The target is subunit B of the Na(+)-translocating NADH-quinone reductase from Gammaproteobacteria, or possibly one domain of it. Its binding site spans several strands and nearby loops, mixing hydrophobic, polar and charged side chains.

Target sequence: MTIKELKKTFKQSQIPVQLLSQEGDIYLCQVDGKHLLRNNDASPAIFHSIGEAKETLGHHIAPHLQLVYSEAYDEMFHPEDKNQ

Starting binder, a nanobody: EVQLVESGGRLVRTGGSLRLSCAASGSTSNVLYEGWFRQAPGKEREVVALIVTEDSTTWHADFVKGRFTISRDNAKNTVYLQMNSLKPEDTAVYYCAAYDSPLLRRYWGQGTQVTVSS

Folding the sequences together gives this model.
């Protein structure tokens, strides 16, 4: 599903839209619980901040974004506690 | 549960090439994406390349674009990283990862060392 298709689909049906946090401030977007969001050229959509994702997806979708950290609790709660 | 095993890391000279492999086993049917990450001594882990399991579309970080290529062999359940034009700054432990969508969990291999000499 591309960004253009998501914007069109979201006006008709509010499917789940989840930002998946990665290392280095990289965010992937999972849509409908099972697909990665694509740019309009079909490449995987990559965002470098939550703000960038909200701006790109627009004001209809942005309030419904769910933030998911697969390992974010370690980075959010222990940013300085990396055993070296 | 997904088990990942990396192989192929070794010492190579600047300008050399190397192919890393990541064999996946276990419950892989719900993997959303797979990827290569790296961590150099004293640096944070960083995303190198990602491959979408559904259709094998790829993304590469700018610092490896044109030099590294992620690919997948679906029959072998194996992800590759072809590394060309290697530089000393590519020296790191390379980790394979797989993301399980329903569990919202990334599984990691134990890593393979790549060392690029001048």
């Amino acid at each position: 599903m591309t960004i253009k298709e998501l914007k069109k689909t979201f006006k008709q049906s509010q499917i789940p839209v989840q930002l998946l946090s990665q290392e280095g401030d990289i965010y992937l977007c999972q849509v409908d619980g099972k697909h990665l969001l694509r740019n309009n050229d079909a490449s995987p959509a990559i965002f470098h901040s939550i703000g960038e994702a909200k701006e790109t997806l627009g004001h209809h979708i942005a309030p419904h974004l769910q933030l998911v950290y697969s390992e974010a609790y370690d980075e959010m709660f222990h940013p300085e506690d990396k055993n070296q | 549960e997904v088990q990942l095993v990396e192989s192929g890391g070794r010492l190579v000279r600047t300008g050399g090439s190397l192919r890393l492999s990541c064999a996946a086993s276990g419950s892989t049917s719900n993997v959303l994406y797979e990827g290569w990450f790296r961590q150099a001594p004293g640096k944070e882990r960083e995303v190198v390349a990602l491959i979408v399991t559904e259709d094998s579309t790829t993304w590469h970080a700018d610092f490896v674009k044109g030099r590294f290529t992620i690919s997948r062999d679906n029959a072998k359940n194996t992800v590759y990283l072809q590394m060309n034009s290697l530089k000393p700054e590519d020296t790191a432990v390379y980790y394979c990862a797989a993301y399980d969508s329903p569990l919202l969990r990334r599984y990691w291999g134990q890593g393979t060392q790549v060392t690029v000499s001048s």

All structures and outcomes here are model predictions, and experiments might show something different. Residues are numbered sequentially along each chain, not by an antibody scheme. Each step edits the binder and is compared with the baseline, the best design so far.

What do Y33F and T58A do?

Predicted binding is improved, and both edits enter the baseline. Losing its hydroxyl, CDR1 residue 33 trades a hydrogen bond to target Q22 for simple packing and stays against target L28 and L36, leucines that may prefer a less polar ring. CDR2 residue 58 only grazes target P44 either way.

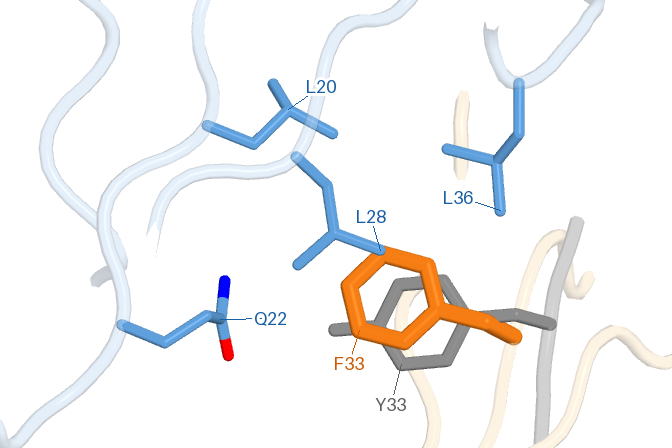
Y33F, with the old side chain gray, the new one orange, and target Q22, L28 and L36 blue. Dashes in these pictures mark polar contacts in a single prediction; the text goes by what most predictions agree on, which may be fewer bonds.

How do L32T, V52Q and L104N fare?

Computed binding goes down. Binder residue 32 leaves target Q30, H35 and L36 for K34, while residue 52 in CDR2 loses its snug fit against target L36 and P44. CDR3's N104 gains target V68, but the polar replacements probably cover the hydrophobic surface less well.

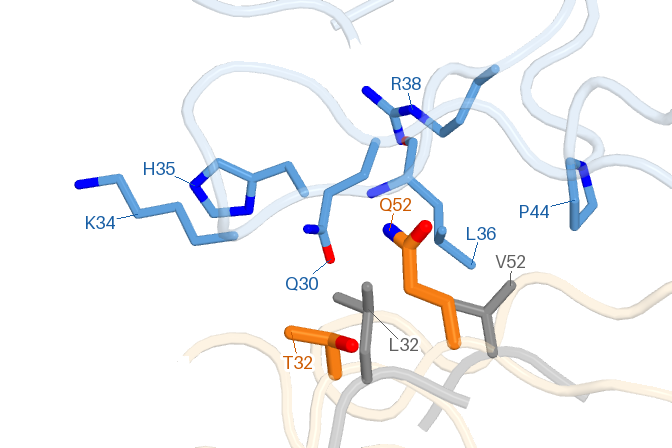
L32T and V52Q beside target K34, L36 and P44.

What about L32D with R105K?

Predicted affinity is higher, and both edits are kept. Binder D32 hydrogen-bonds to the backbone of target L36, which a leucine side chain cannot do, while CDR3 residue 105 gives up a salt bridge to target E75. The pose shifts, moving binder F33 from target Q22 and L28 to R38 and P44.

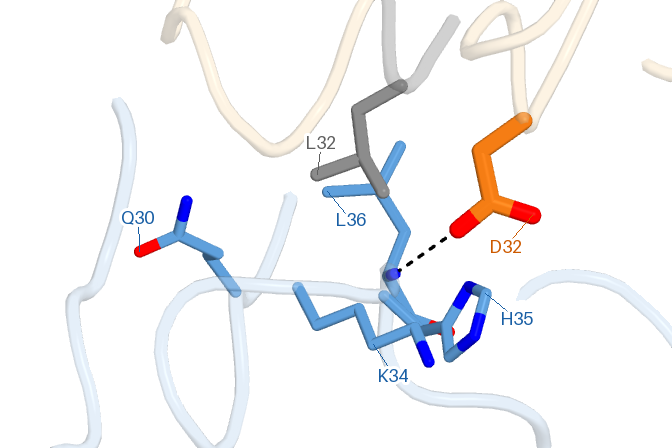
L32D beside target H35 and L36.

What follows from D32S and P102Y?

The modelled interaction gets much weaker. The shorter serine loses the bond to target L36's backbone, and the CDR3 tyrosine finds no stable partner where proline met target K34. The binder shifts, returning its F33 to target Q22 and L28.

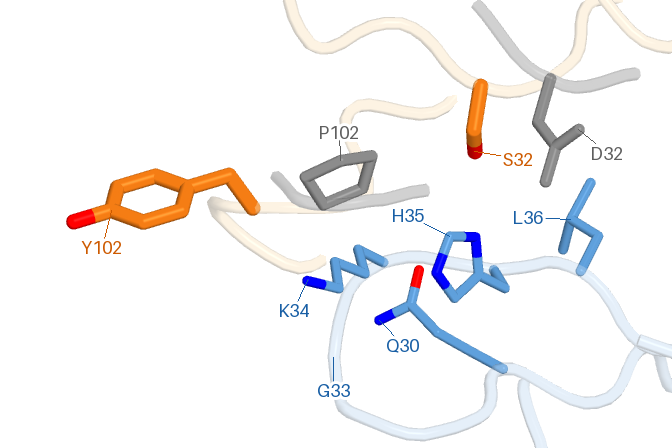
D32S and P102Y near target K34, H35 and L36.

How do D32E, F33V and A58Y compare?

Predicted binding is greatly reduced. Binder E32 keeps the backbone hydrogen bond and Y58 remains peripheral, but V33 holds only target L36, losing R38 and P44. Removing the broad aromatic ring seems the likeliest cause.

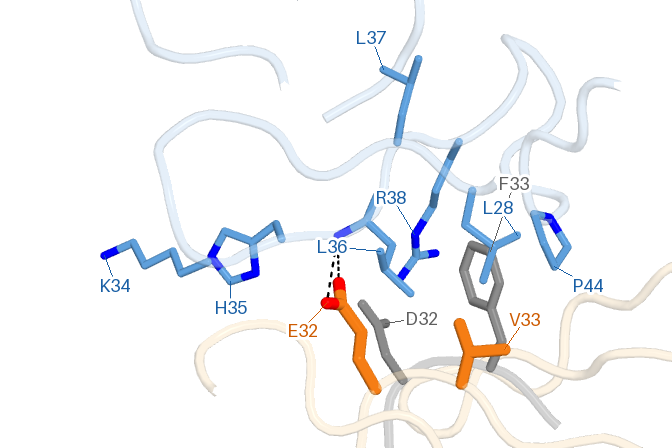
D32E and F33V with target H35, L36, R38 and P44.

What happens with D55Y and Y99N?

The pair is computed to be strongly unfavorable. In CDR2, tyrosine hydrogen-bonds to target R38 but cannot reproduce aspartate's salt bridge. In CDR3, the small N99 only brushes target L36, where tyrosine covered Q22, L28 and L36. Either loss could matter.

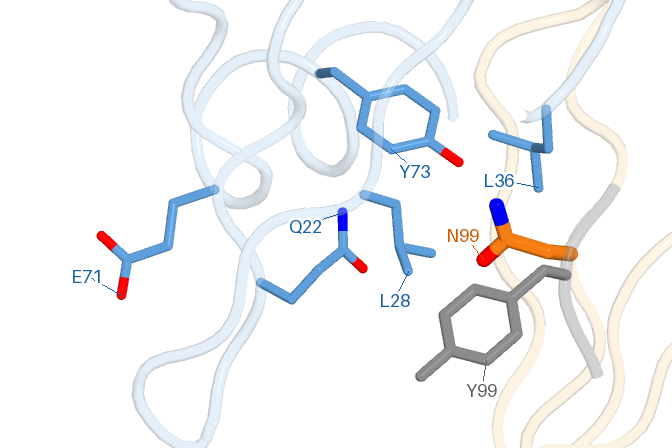
Y99N near target Q22, L28 and L36.

And T57W with L104Q?

Computed binding goes down sharply. Tryptophan in CDR2 lies against target S43, P44 and I46, where threonine met R38, A42 and S43, and glutamine loses leucine's contacts with target L20 and Q30. The pose shifts, perhaps to fit the bulky ring, and binder D32 lets go of target L36.

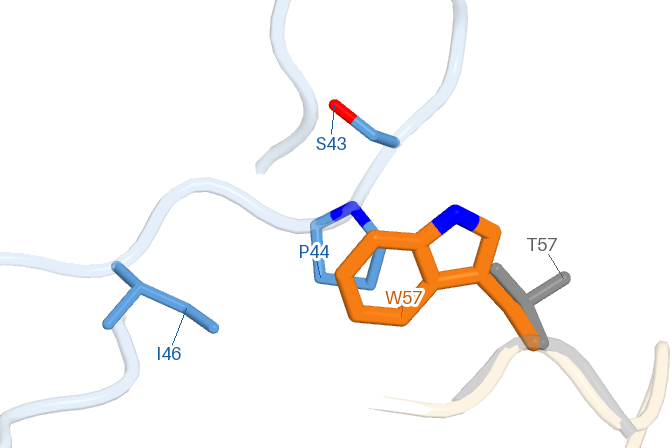
T57W by target S43, P44 and I46, with the old binder laid onto the new pose.

Where do E54M, Y99R and L103N lead?

Predicted affinity is far lower. No reliable pose emerges, so the new contacts are unknown. Binder E54 in CDR2 and L103 in CDR3 had little or no contact, which casts suspicion on replacing Y99 with a charged residue beside target L28 and L36.

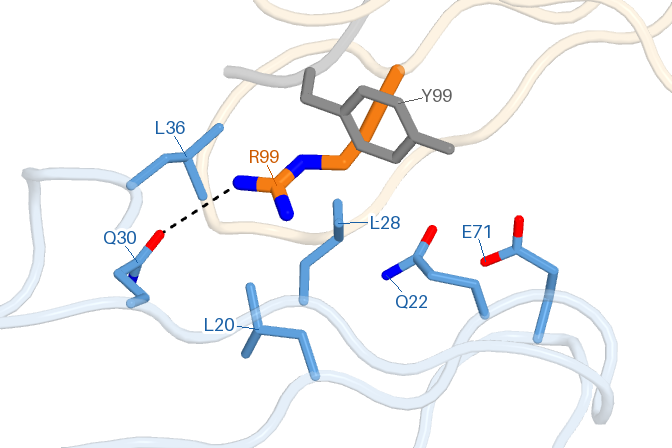
Y99R with target Q22, L28 and L36.

What is the effect of F33E and P102T?

Predicted binding is heavily reduced, and the binder cannot be placed with confidence. Its F33 had rested on target L36, R38 and P44, and its P102 on target K34. Glutamate probably suits that largely nonpolar contact poorly, despite the nearby arginine.

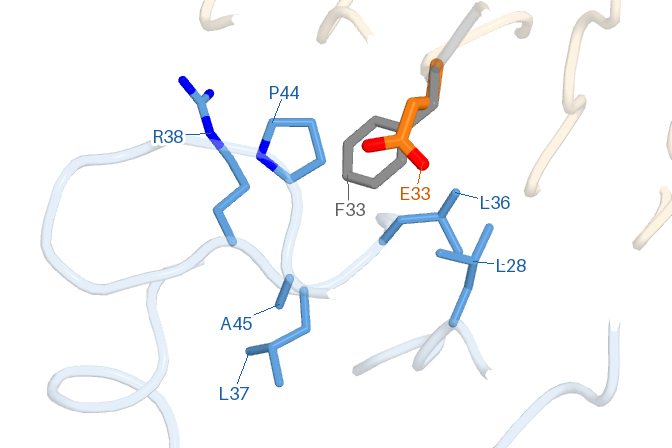
F33E near target L36, R38 and P44, with the variant laid onto the earlier pose.

How does the design respond to D32Y, T57F and R106N?

The modelled interaction gets far weaker. Binder residue 32 switches its hydrogen bond from the backbone of target L36 to that of K34, and F57 trades a bond to target R38 for contact with P44. CDR3's N106 still bonds to target Q22. The new rings may force the accompanying shift, which takes binder F33 off target R38 and P44.

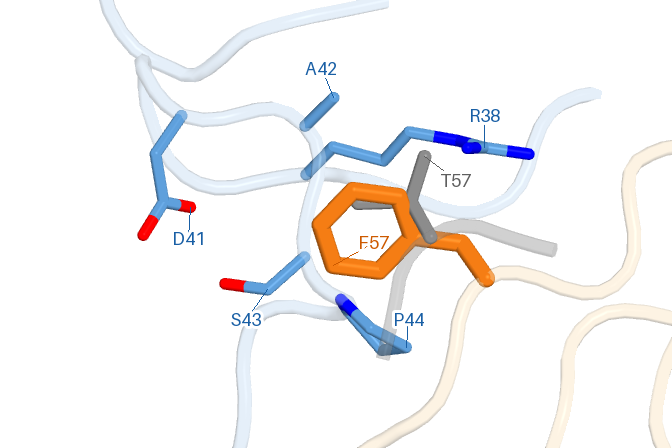
T57F beside target R38, A42, S43 and P44.

What do I51M and Y99E bring?

Computed binding goes down steeply, and the pose becomes uncertain. Binder I51 in CDR2 hardly reached target P44, so the likelier culprit is putting a charge where the Y99 ring covered target L28 and L36.

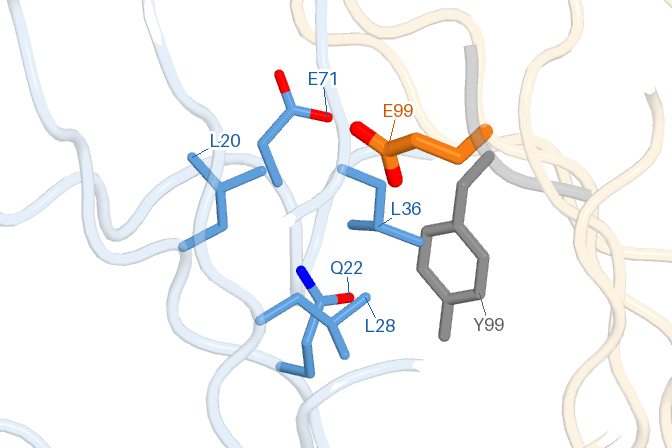
Y99E near target Q22, L28 and L36.

What comes of T57V, S101A and R106Q?

Computed binding goes up, and all three edits join the baseline. Valine stays against target A42 and S43 without bonding to R38. In CDR3, alanine drops serine's bond to the target K34 backbone but keeps its own backbone bond to target Q30, and glutamine preserves the bond to target Q22. New packing elsewhere, on target E23, G24 and V68, may help, and the lost hydroxyl bonds may have been worth little more than bonds to water.

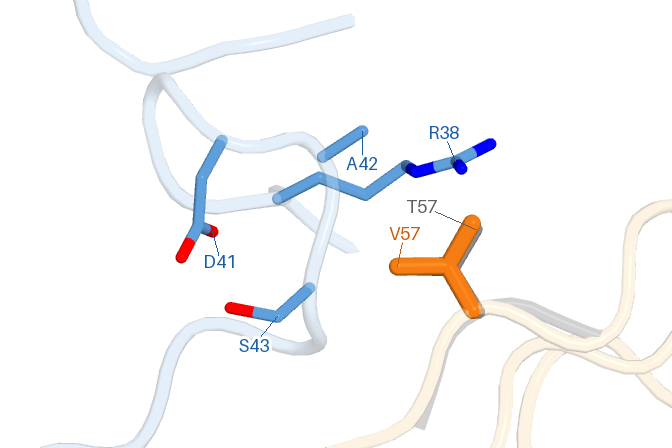
T57V beside target R38, A42 and S43.

How do F33I and L50T turn out?

They are computed to be highly unfavorable, leaving no dependable pose. In the baseline, binder F33 and CDR2's L50 together cover target L36, R38, P44 and I46. Losing the ring and making its neighbor smaller and polar probably leaves that patch poorly filled.

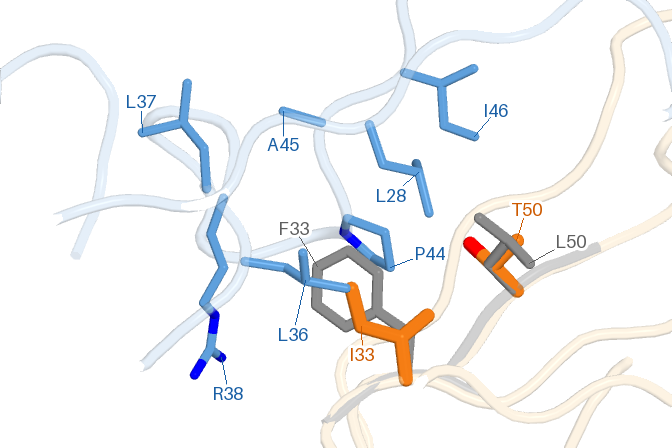
F33I and L50T near target L36, R38, P44 and I46, with the variant laid onto the earlier pose.

What about D32G, L50I and D55L?

Predicted affinity is much lower. Glycine has no side chain to bond to target L36, isoleucine loses target P44 and I46, and leucine touches target R38 without a salt bridge. The pose shifts as well, and any of these losses could contribute.

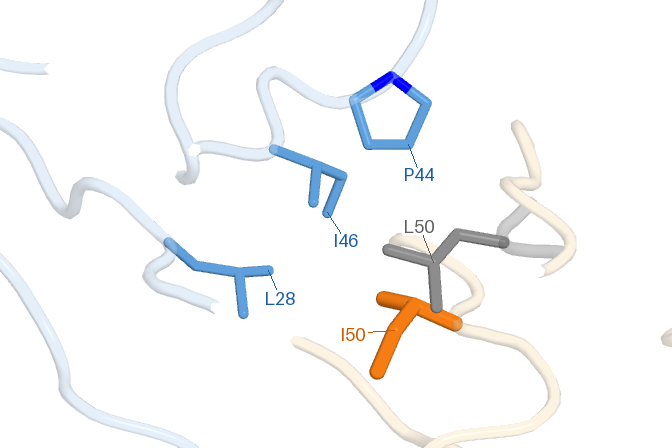
L50I with target L28, P44 and I46.

What results from D32E, F33Y and L104V?

The modelled interaction gets much weaker. Binder E32 bonds to target H35 instead of the L36 backbone, and binder Y33 leaves target R38 and P44 for L28. The shorter valine keeps only glancing contacts where leucine lay against target L20, Q30 and V68.

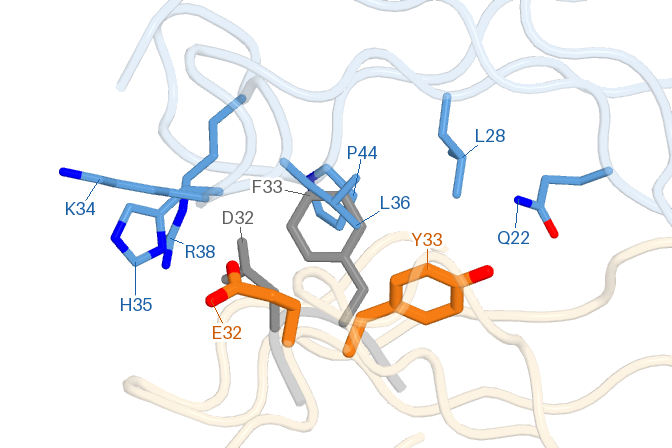
F33Y and D32E near target L28, H35, L36, R38 and P44.

How do A101S, P102I and L104I compare?

Predicted binding is essentially unchanged, and the baseline stays. Serine regains its bond to the target K34 backbone, binder I102 meets that lysine as proline did, and binder I104 retains target L20 and Q30 but not V68. Small gains and losses may cancel.

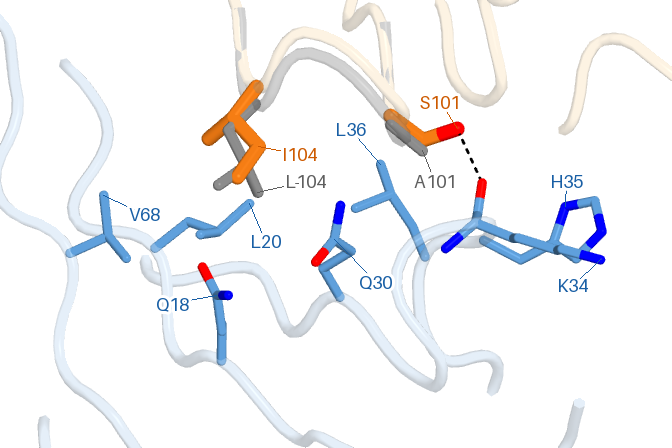
A101S and L104I beside target L20, Q30, K34 and V68.

The best design overall carries L32D, Y33F, T57V, T58A, S101A, R105K and R106Q. Its predicted binding is greatly improved over the start, and its interface is modelled with confidence.

Final sequence: EVQLVESGGRLVRTGGSLRLSCAASGSTSNVDFEGWFRQAPGKEREVVALIVTEDSVAWHADFVKGRFTISRDNAKNTVYLQMNSLKPEDTAVYYCAAYDAPLLKQYWGQGTQVTVSS

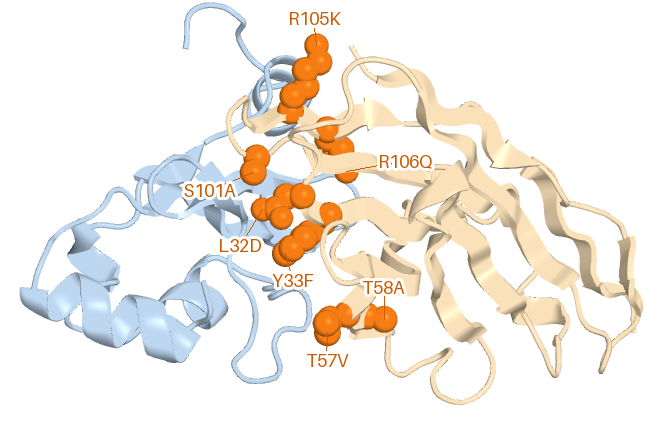
The final complex, with the target pale blue, the binder pale orange and the changed side chains as orange spheres.

The predictions favor a binder that covers the target's hydrophobic surface with two rings: F33 on target L36, R38 and P44, and Y99 on target Q22, L28 and L36. Two binder aspartates add polar anchors, D32 to the target L36 backbone and D55 to target R38. Around them, the models favor nonpolar side chains at binder positions 50, 52 and 59 over target P44, a compact residue at binder 57, and leucine or isoleucine at binder 104. Binder position 101 accepts alanine or serine, and glutamine suffices at 106 to reach target Q22.

Because edits came in groups, individual preferences remain inferences. The predictions argue against nonaromatic residues at binder 33, charged or small polar ones at 99, bulky rings at 57, and replacing either anchoring aspartate.